**Reading a nanobody interface on FtsK, one edit at a time**

The target is a piece of FtsK from Sphingobium, a bacterial motor protein that moves DNA during cell division. The binder is a nanobody, and its residues are numbered sequentially along the chain.

Target sequence: MYEGHDGRPEPSRPAPAPTADDAERFTAALSLVVDHQNASTSWLQRQMRIGYNSAQRLIEELERKGVVGPPNHIGKRDVLISAGGQPAIAIATA

Starting nanobody sequence: QVQLVETGGGLVQAGGSLRLSCAASGNIFDILIMGWFRQAPGKQRELVAAILVNGRTYYADSVKGRFTISRDNTKGSVYLQMNSLKPEDTAVYYCAASENFNIEDGRYYWGRGTQVTVSS

Structures and outcomes alike are computed, not measured: the effect of each edit is inferred from how a structure prediction model judges the interface. Whether any of these designs really binds is unknown.

The starting design sits across target helices and the loops beside them. In CDR1, the binder's Phe29 rests on target Thr19, Ala20 and Ala23, Asp30 forms a salt bridge with Lys65 though Glu61 lies close with the same charge, and Leu32 covers Phe26 and Lys65. In CDR2, Asn54 packs against Leu30 and hydrogen-bonds to Ser31, while Arg56 pairs with Asp35. In CDR3, Phe101 lies over Gly66, Val67, Ile81 and Ala88, and its backbone hydrogen-bonds to the backbone of Lys65. This design is the first reference; each new design edits the current reference.

The first design changes Asp30 to Ile, Leu32 to Tyr and Val53 to Leu. Asp30 and Leu32 make the contacts just described; Val53, in CDR2, only grazes target Thr27 and Leu30. Should I expect these edits to boost binding? No, a decline is predicted, and the reference stays. The model settles on no clear placement, so new contacts can't be read. One likely factor is that Ile30 has no charge to pair with Lys65, but the three edits can't be separated.

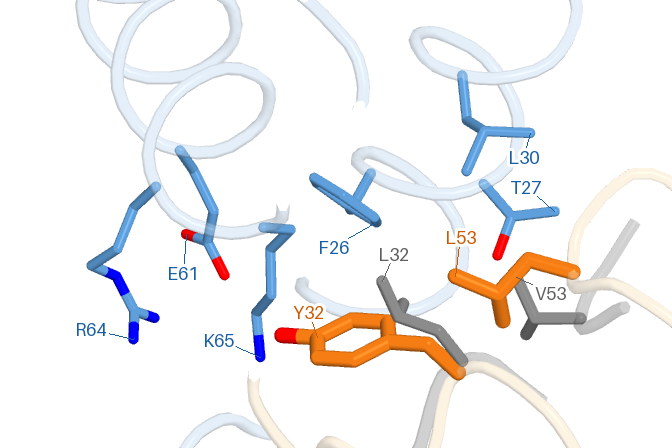
Leu32 to Tyr and Val53 to Leu, laid onto the earlier pose, near target Phe26, Thr27, Leu30, Glu61, Arg64 and Lys65; old side chains are gray, new ones orange and target residues blue. In every panel, a dashed line is a polar contact in that particular model; the description keeps to bonds found in a majority of the models.

Next, Leu32 becomes Lys and Ile103 becomes Leu. Leu32 covers target Phe26 and Lys65; Ile103, in CDR3, packs on Ile91. What's the verdict on this pair? Unfavourable, with weaker binding predicted, so the reference is kept. Again the placement is too uncertain to list contacts. Lys32 would bring a positive charge towards Lys65, which may be part of the problem.

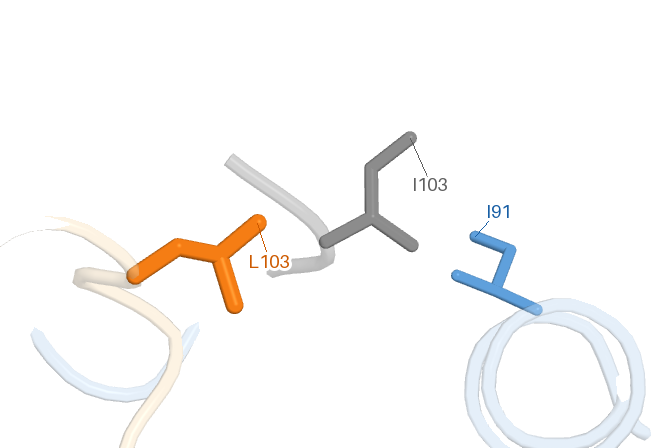
Ile103 to Leu, laid onto the earlier pose, beside target Ile91.

Now Asn54 becomes Asp and Glu104 becomes Asp. Asn54 touches Leu30 and hydrogen-bonds to Ser31; Glu104, in CDR3, has no steady target contact. Comment on whether these edits favour or disfavour binding to the target. They favour it, by a large predicted margin, and this design becomes the reference. Asp54 keeps both contacts and Asp104 still makes none, but the whole pose shifts. Arg56 now also packs on Val34, and the Asn102 side chain hydrogen-bonds to the backbone of Arg64, a bond that Asn100 gives up. These contacts don't explain so large a gain, nor show which edit earns it.

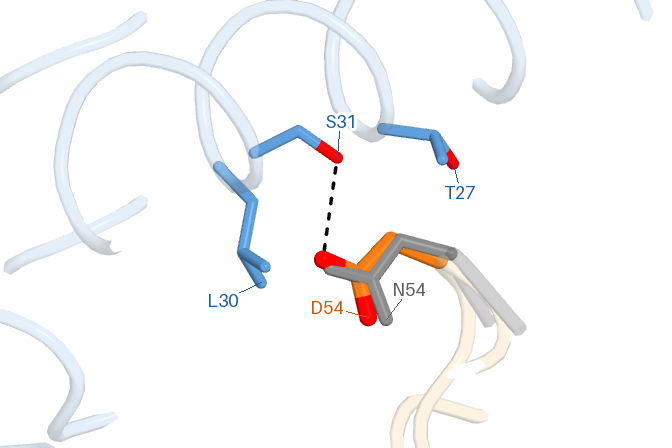
Asn54 to Asp, with target Thr27, Leu30 and Ser31.

From this reference, Phe29 is changed to Tyr and Asp54 to Arg. Phe29 packs on Pro18, Thr19, Ala20 and Ala23; Asp54 holds Leu30 and Ser31. Should I expect a boost? No, a steep decline is predicted, and the reference stands. No reliable contacts emerge. Arg54 is larger and reverses the charge, a plausible source of trouble, though Tyr29 changes too.

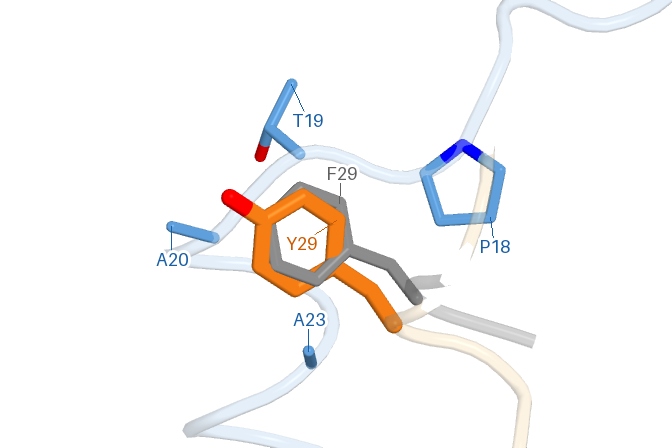
Phe29 to Tyr, with target Pro18, Thr19, Ala20 and Ala23.

Another design takes Val53 to Ser and Arg107 to Glu. Val53 grazes Thr27 and Leu30, and Arg107, in CDR3, has no steady contact with the target. What's the verdict? Unfavourable: binding is predicted to be far weaker, and the reference is unchanged. Ser53 actually gains a hydrogen bond to Thr27, while Glu107 still touches nothing steadily. Phe101 loses Gly66 and Asn102 loses its bond to the Arg64 backbone. The contacts don't account for a drop this large.

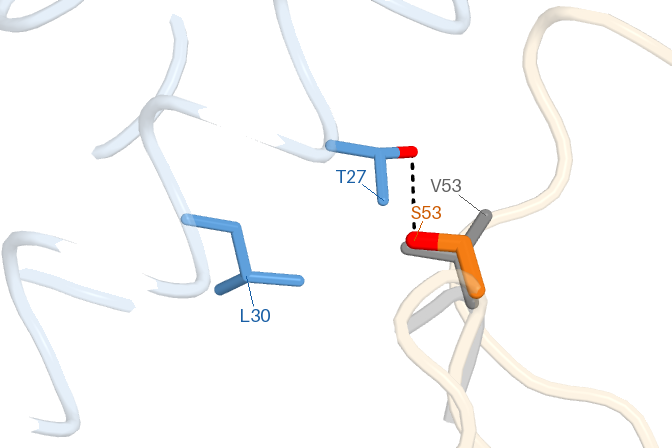
Val53 to Ser, with target Thr27 and Leu30.

Three edits come together next: Asp30 to Val, Asp54 to Ser and Thr57 to Lys. In the reference, Asp30 packs on Pro18 and its backbone hydrogen-bonds to Lys65, Asp54 holds Leu30 and Ser31, and Thr57, in CDR2, has no steady contact. Comment on whether they favour or disfavour binding. They disfavour it strongly, by prediction, so the reference remains. The model finds no dependable arrangement. Two negative charges are lost and a positive one added, which may matter, but no single edit can be blamed.

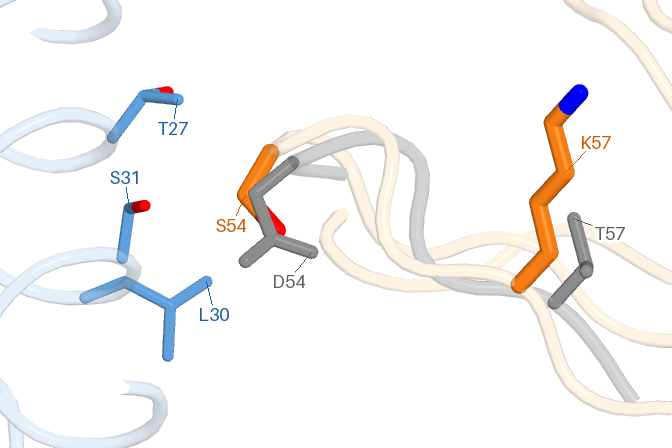
Asp54 to Ser and Thr57 to Lys, with target Thr27, Leu30 and Ser31.

Here a single edit is made, Asp54 to Glu, at the residue that packs on Leu30 and hydrogen-bonds to Ser31. Should I expect it to boost binding? No, a large decline is predicted, and the reference holds. Glu54 still packs on Leu30 and Ser31 but loses the hydrogen bond to Ser31, and the Asp30 backbone loses its bond to Lys65. The charge is the same, so the longer side chain is the likely cause.

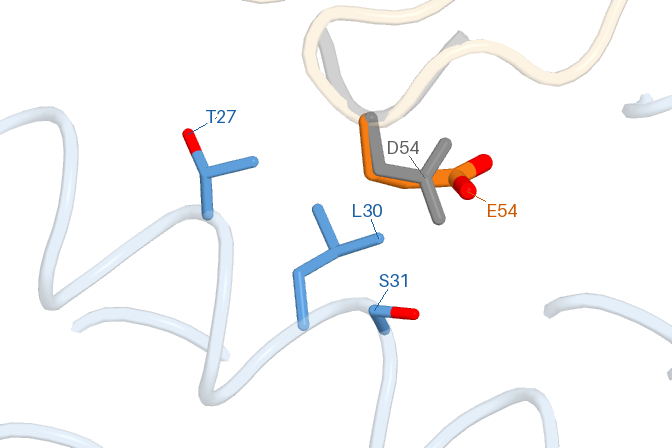
Asp54 to Glu, with target Thr27, Leu30 and Ser31.

Now Asp30 and Asp54 both become Asn, and Asn102 becomes Tyr. Asp30 packs on Pro18 with a backbone bond to Lys65, Asp54 holds Leu30 and Ser31, and Asn102 bonds to the Arg64 backbone. What's the verdict? Unfavourable, with much weaker binding predicted; the reference stays. The pose shifts. Asn54 keeps its contacts, Asn30 keeps only Pro18, and Tyr102 packs on Lys65 and Gly66 instead of bonding to Arg64. Tyr108 gains Ala92, while Arg56 loses Val34. Removing two negative charges may contribute.

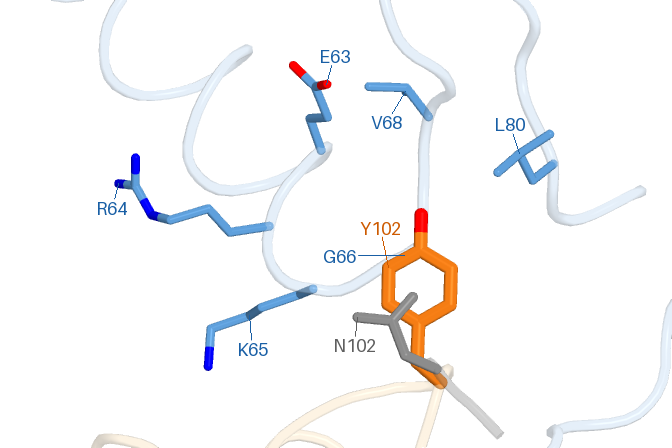
Asn102 to Tyr, with target Glu63, Arg64, Lys65, Gly66, Val68 and Leu80.

The next design enlarges three side chains: Phe29 to Trp, Leu52 to Trp and Phe101 to Tyr. Phe29 covers Pro18, Thr19, Ala20 and Ala23; Leu52, in CDR2, grazes Leu30; Phe101 packs on Gly66, Val67, Ile81, Pro87 and Ala88, with its backbone bond to Lys65. Comment on whether they favour or disfavour binding. They disfavour it, with a large predicted loss, and the reference is kept. Trp29 keeps its contacts, Trp52 moves onto Pro87 and Ile89, and Tyr101 packs on Leu30, Val67 and Ile81, keeping its backbone bond. But the pose shifts: Asp54 loses Ser31, and Arg56 loses Val34 and its salt bridge with Asp35. The added bulk may be what displaces them.

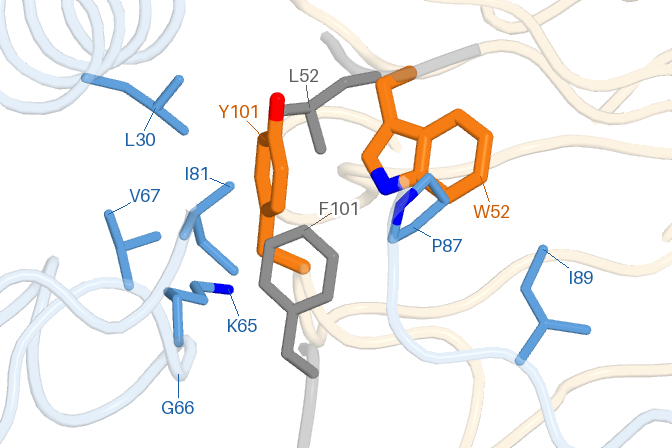
Phe101 to Tyr and Leu52 to Trp, with target Leu30, Lys65, Gly66, Val67, Ile81, Pro87 and Ile89.

Phe29 to Gly and Arg56 to Ile come next. Phe29 packs on Pro18, Thr19, Ala20 and Ala23; Arg56 packs on Val34, pairs with Asp35 and hydrogen-bonds to the backbone of Ala83. Should I expect a boost? No, a sharp decline is predicted, and the reference stands. No trustworthy contacts remain to compare. Gly29 has no side chain to cover that patch and Ile56 no charge to meet Asp35; either loss could hurt.

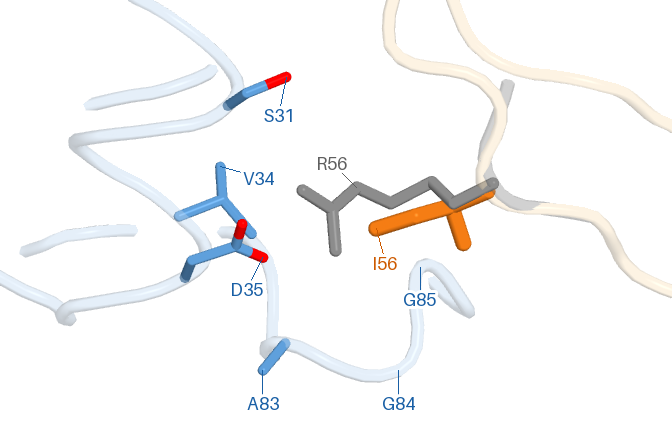
Arg56 to Ile, laid onto the earlier pose, near target Ser31, Val34, Asp35, Ala83, Gly84 and Gly85.

Next, Asp54 becomes Asn and Asn102 becomes Glu. Asp54 holds Leu30 and Ser31, and Asn102 bonds to the Arg64 backbone. What's the verdict? Unfavourable: much weaker binding is predicted, and the reference remains. Asn54 keeps both contacts, while Glu102 merely brushes Ala88. In the shifted pose, Phe37 gains Ile89 and Ala90, and Tyr58 bonds to the Gly85 backbone, but Arg56 loses Val34, Asn100 loses Lys65 and Phe101 loses Val67. The lost charge at 54 may matter, though its listed contacts don't show it.

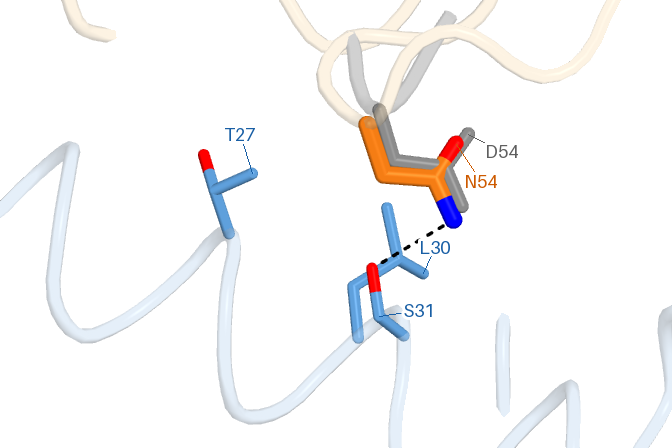
Asp54 to Asn, with target Thr27, Leu30 and Ser31.

One edit follows: Asp105 to Pro, in CDR3, where Asp105 has no steady target contact. Comment on whether it favours or disfavours binding. It favours binding, by a plain predicted margin, and this design becomes the reference. Pro105 packs on Ala94 and Leu52 gains Leu30, while Phe101 loses Val67 and Asn102 loses its bond to the Arg64 backbone. Replacing a charged side chain with a nonpolar one probably suits the contact with Ala94.

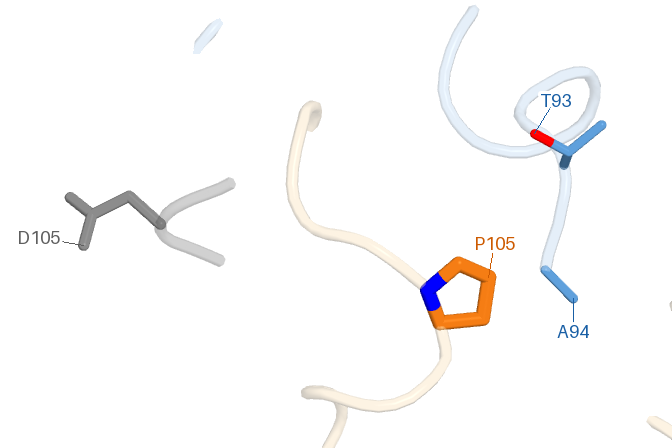
Asp105 to Pro, with the old binder laid onto the new pose, near target Thr93 and Ala94.

On the new reference, Asp54 becomes Val and Phe101 becomes Leu. Asp54 holds Leu30 and Ser31; Phe101 packs on Gly66, Ile81, Pro87, Ala88 and Ile89, with its backbone bonded to Lys65. Should I expect a boost? No, a large decline is predicted, so the reference stays. The model offers no firm placement. Val54 can't hydrogen-bond to Ser31 through its side chain, and Leu101 lacks an aromatic ring; the two effects can't be told apart.

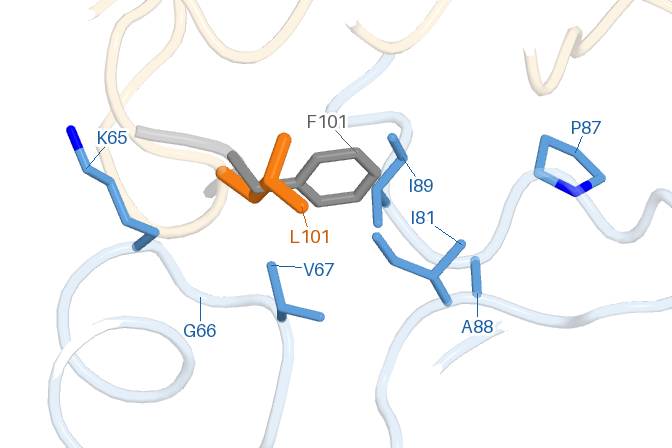
Phe101 to Leu, with target Lys65, Gly66, Val67, Ile81, Pro87, Ala88 and Ile89.

Now Tyr58 becomes His, Asn100 becomes Arg and Phe101 becomes Tyr. Tyr58 packs on Gln86 and Pro87, Asn100 on Lys65, and Phe101 makes the contacts just listed. What's the verdict on the three? Favourable: binding is predicted to improve plainly, and this design becomes the reference. His58 keeps its packing and adds a hydrogen bond to Gln86. Arg100 still packs on Lys65 and bonds to the Arg64 backbone. Tyr101 keeps its backbone bond and most of its packing, losing Ile89, and its side chain bonds to the Gln86 backbone. Leu32 gains Val67. The added polar contacts probably help, but their shares are unknown.

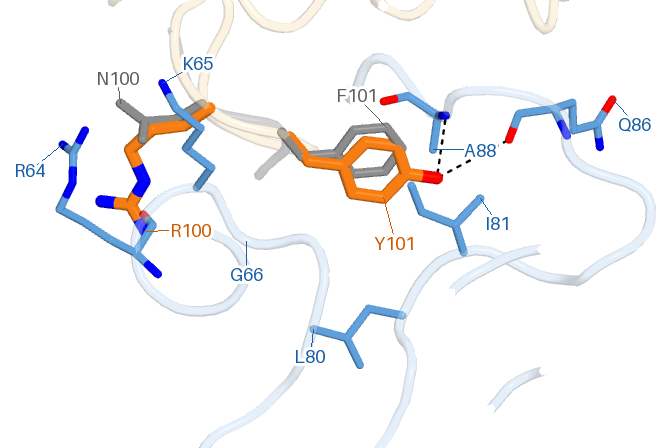
Phe101 to Tyr and Asn100 to Arg, with target Arg64, Lys65, Gly66, Leu80, Ile81, Gln86 and Ala88.

Arg56 alone is changed next, to Gln. Arg56 packs on Val34 and Gly85 and forms the salt bridge with Asp35. Comment on whether this favours or disfavours binding. It disfavours binding, with a large predicted loss, and the reference is kept. The modelled placement becomes unreliable. Gln56 is uncharged and can't form that salt bridge, the likeliest reason.

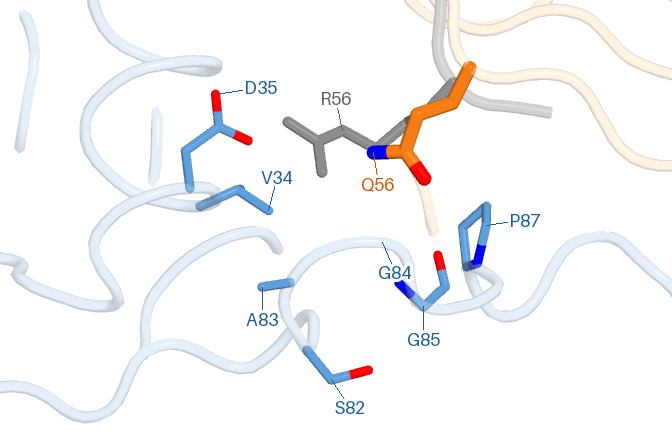
Arg56 to Gln, with target Val34, Asp35, Ser82, Ala83, Gly84, Gly85 and Pro87.

Another single edit takes Ile51 to Val in CDR2, where Ile51 just grazes Pro87. Should I expect it to boost binding? No, no real change is predicted, and the reference stays. Val51 grazes Pro87 in the same way. Gln44 gains Ala94, and Tyr101 loses its bond to the Gln86 backbone. A small trim between two nonpolar side chains at a light contact would be expected to matter little.

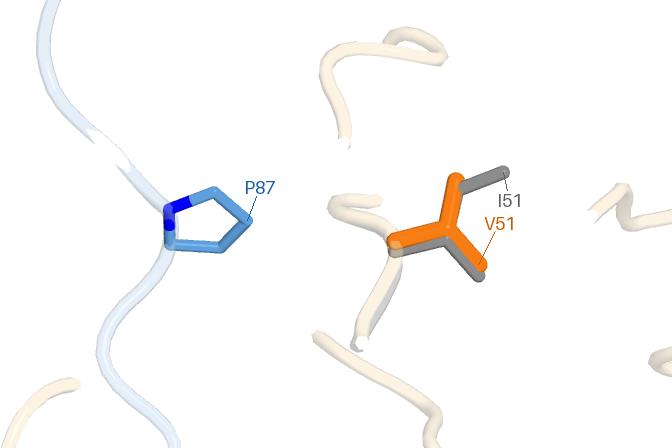
Ile51 to Val, with target Pro87.

Finally, Phe29 becomes Tyr and His58 becomes Tyr. Phe29 packs on Pro18, Thr19, Ala20 and Ala23; His58 packs on Gln86 and Pro87 and hydrogen-bonds to Gln86. What's the verdict? Unfavourable, with weaker binding predicted, so the reference stands. Tyr29 keeps every listed contact, but Tyr58 keeps only its packing on Gln86. Ile33 loses Pro87 and Leu52 loses Leu30. The lost hydrogen bond at 58 may contribute, though Tyr29 can't be cleared.

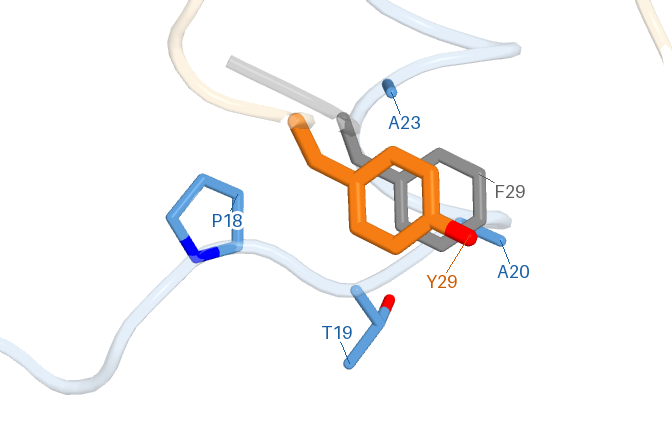
Phe29 to Tyr, with target Pro18, Thr19, Ala20 and Ala23.

The best design overall is therefore the one that brought in His58, Arg100 and Tyr101, on top of Asp54, Asp104 and Pro105. It is predicted to bind far better than the starting design, with a confidently modelled interface.

Final nanobody sequence: QVQLVETGGGLVQAGGSLRLSCAASGNIFDILIMGWFRQAPGKQRELVAAILVDGRTHYADSVKGRFTISRDNTKGSVYLQMNSLKPEDTAVYYCAASERYNIDPGRYYWGRGTQVTVSS

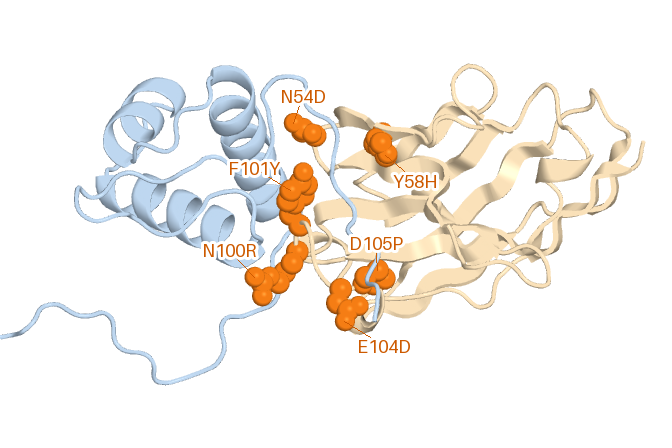
The whole final complex, with the target pale blue, the binder pale orange and the side chains that differ from the start shown as orange spheres.

What does this target want from a binder? The predictions favor a short acid at 54, beside Leu30 and Ser31. Glu alone is costly there, and Asn, Ser, Val and Arg all appear in designs that fall, though always with other edits. They also favor Arg at 56 to meet Asp35; the Gln edit shows this by itself, and Ile agrees in company. At 101 an aromatic ring looks best over Gly66, Ile81, Pro87 and Ala88. Tyr appears in both a gain and a loss, so its partners matter, while Leu appears only in a loss.

In CDR1, the safer choices are Phe at 29 on the Pro18 to Ala23 patch, Asp at 30 near Lys65 and Leu at 32 over Phe26 and Lys65. Every change tried at these positions fell, but never alone, so this advice is tentative. His at 58 and Arg at 100 belong to a favourable set, with their separate worth unproven. Pro at 105 is favored on its own, near the target's tail end. The side-chain bond from Asn102 to Arg64 seems dispensable, since the design with Pro105 improves without it. Best avoided are an uncharged residue at 56, a longer acid at 54 and, more tentatively, extra bulk at 29 and 52 together.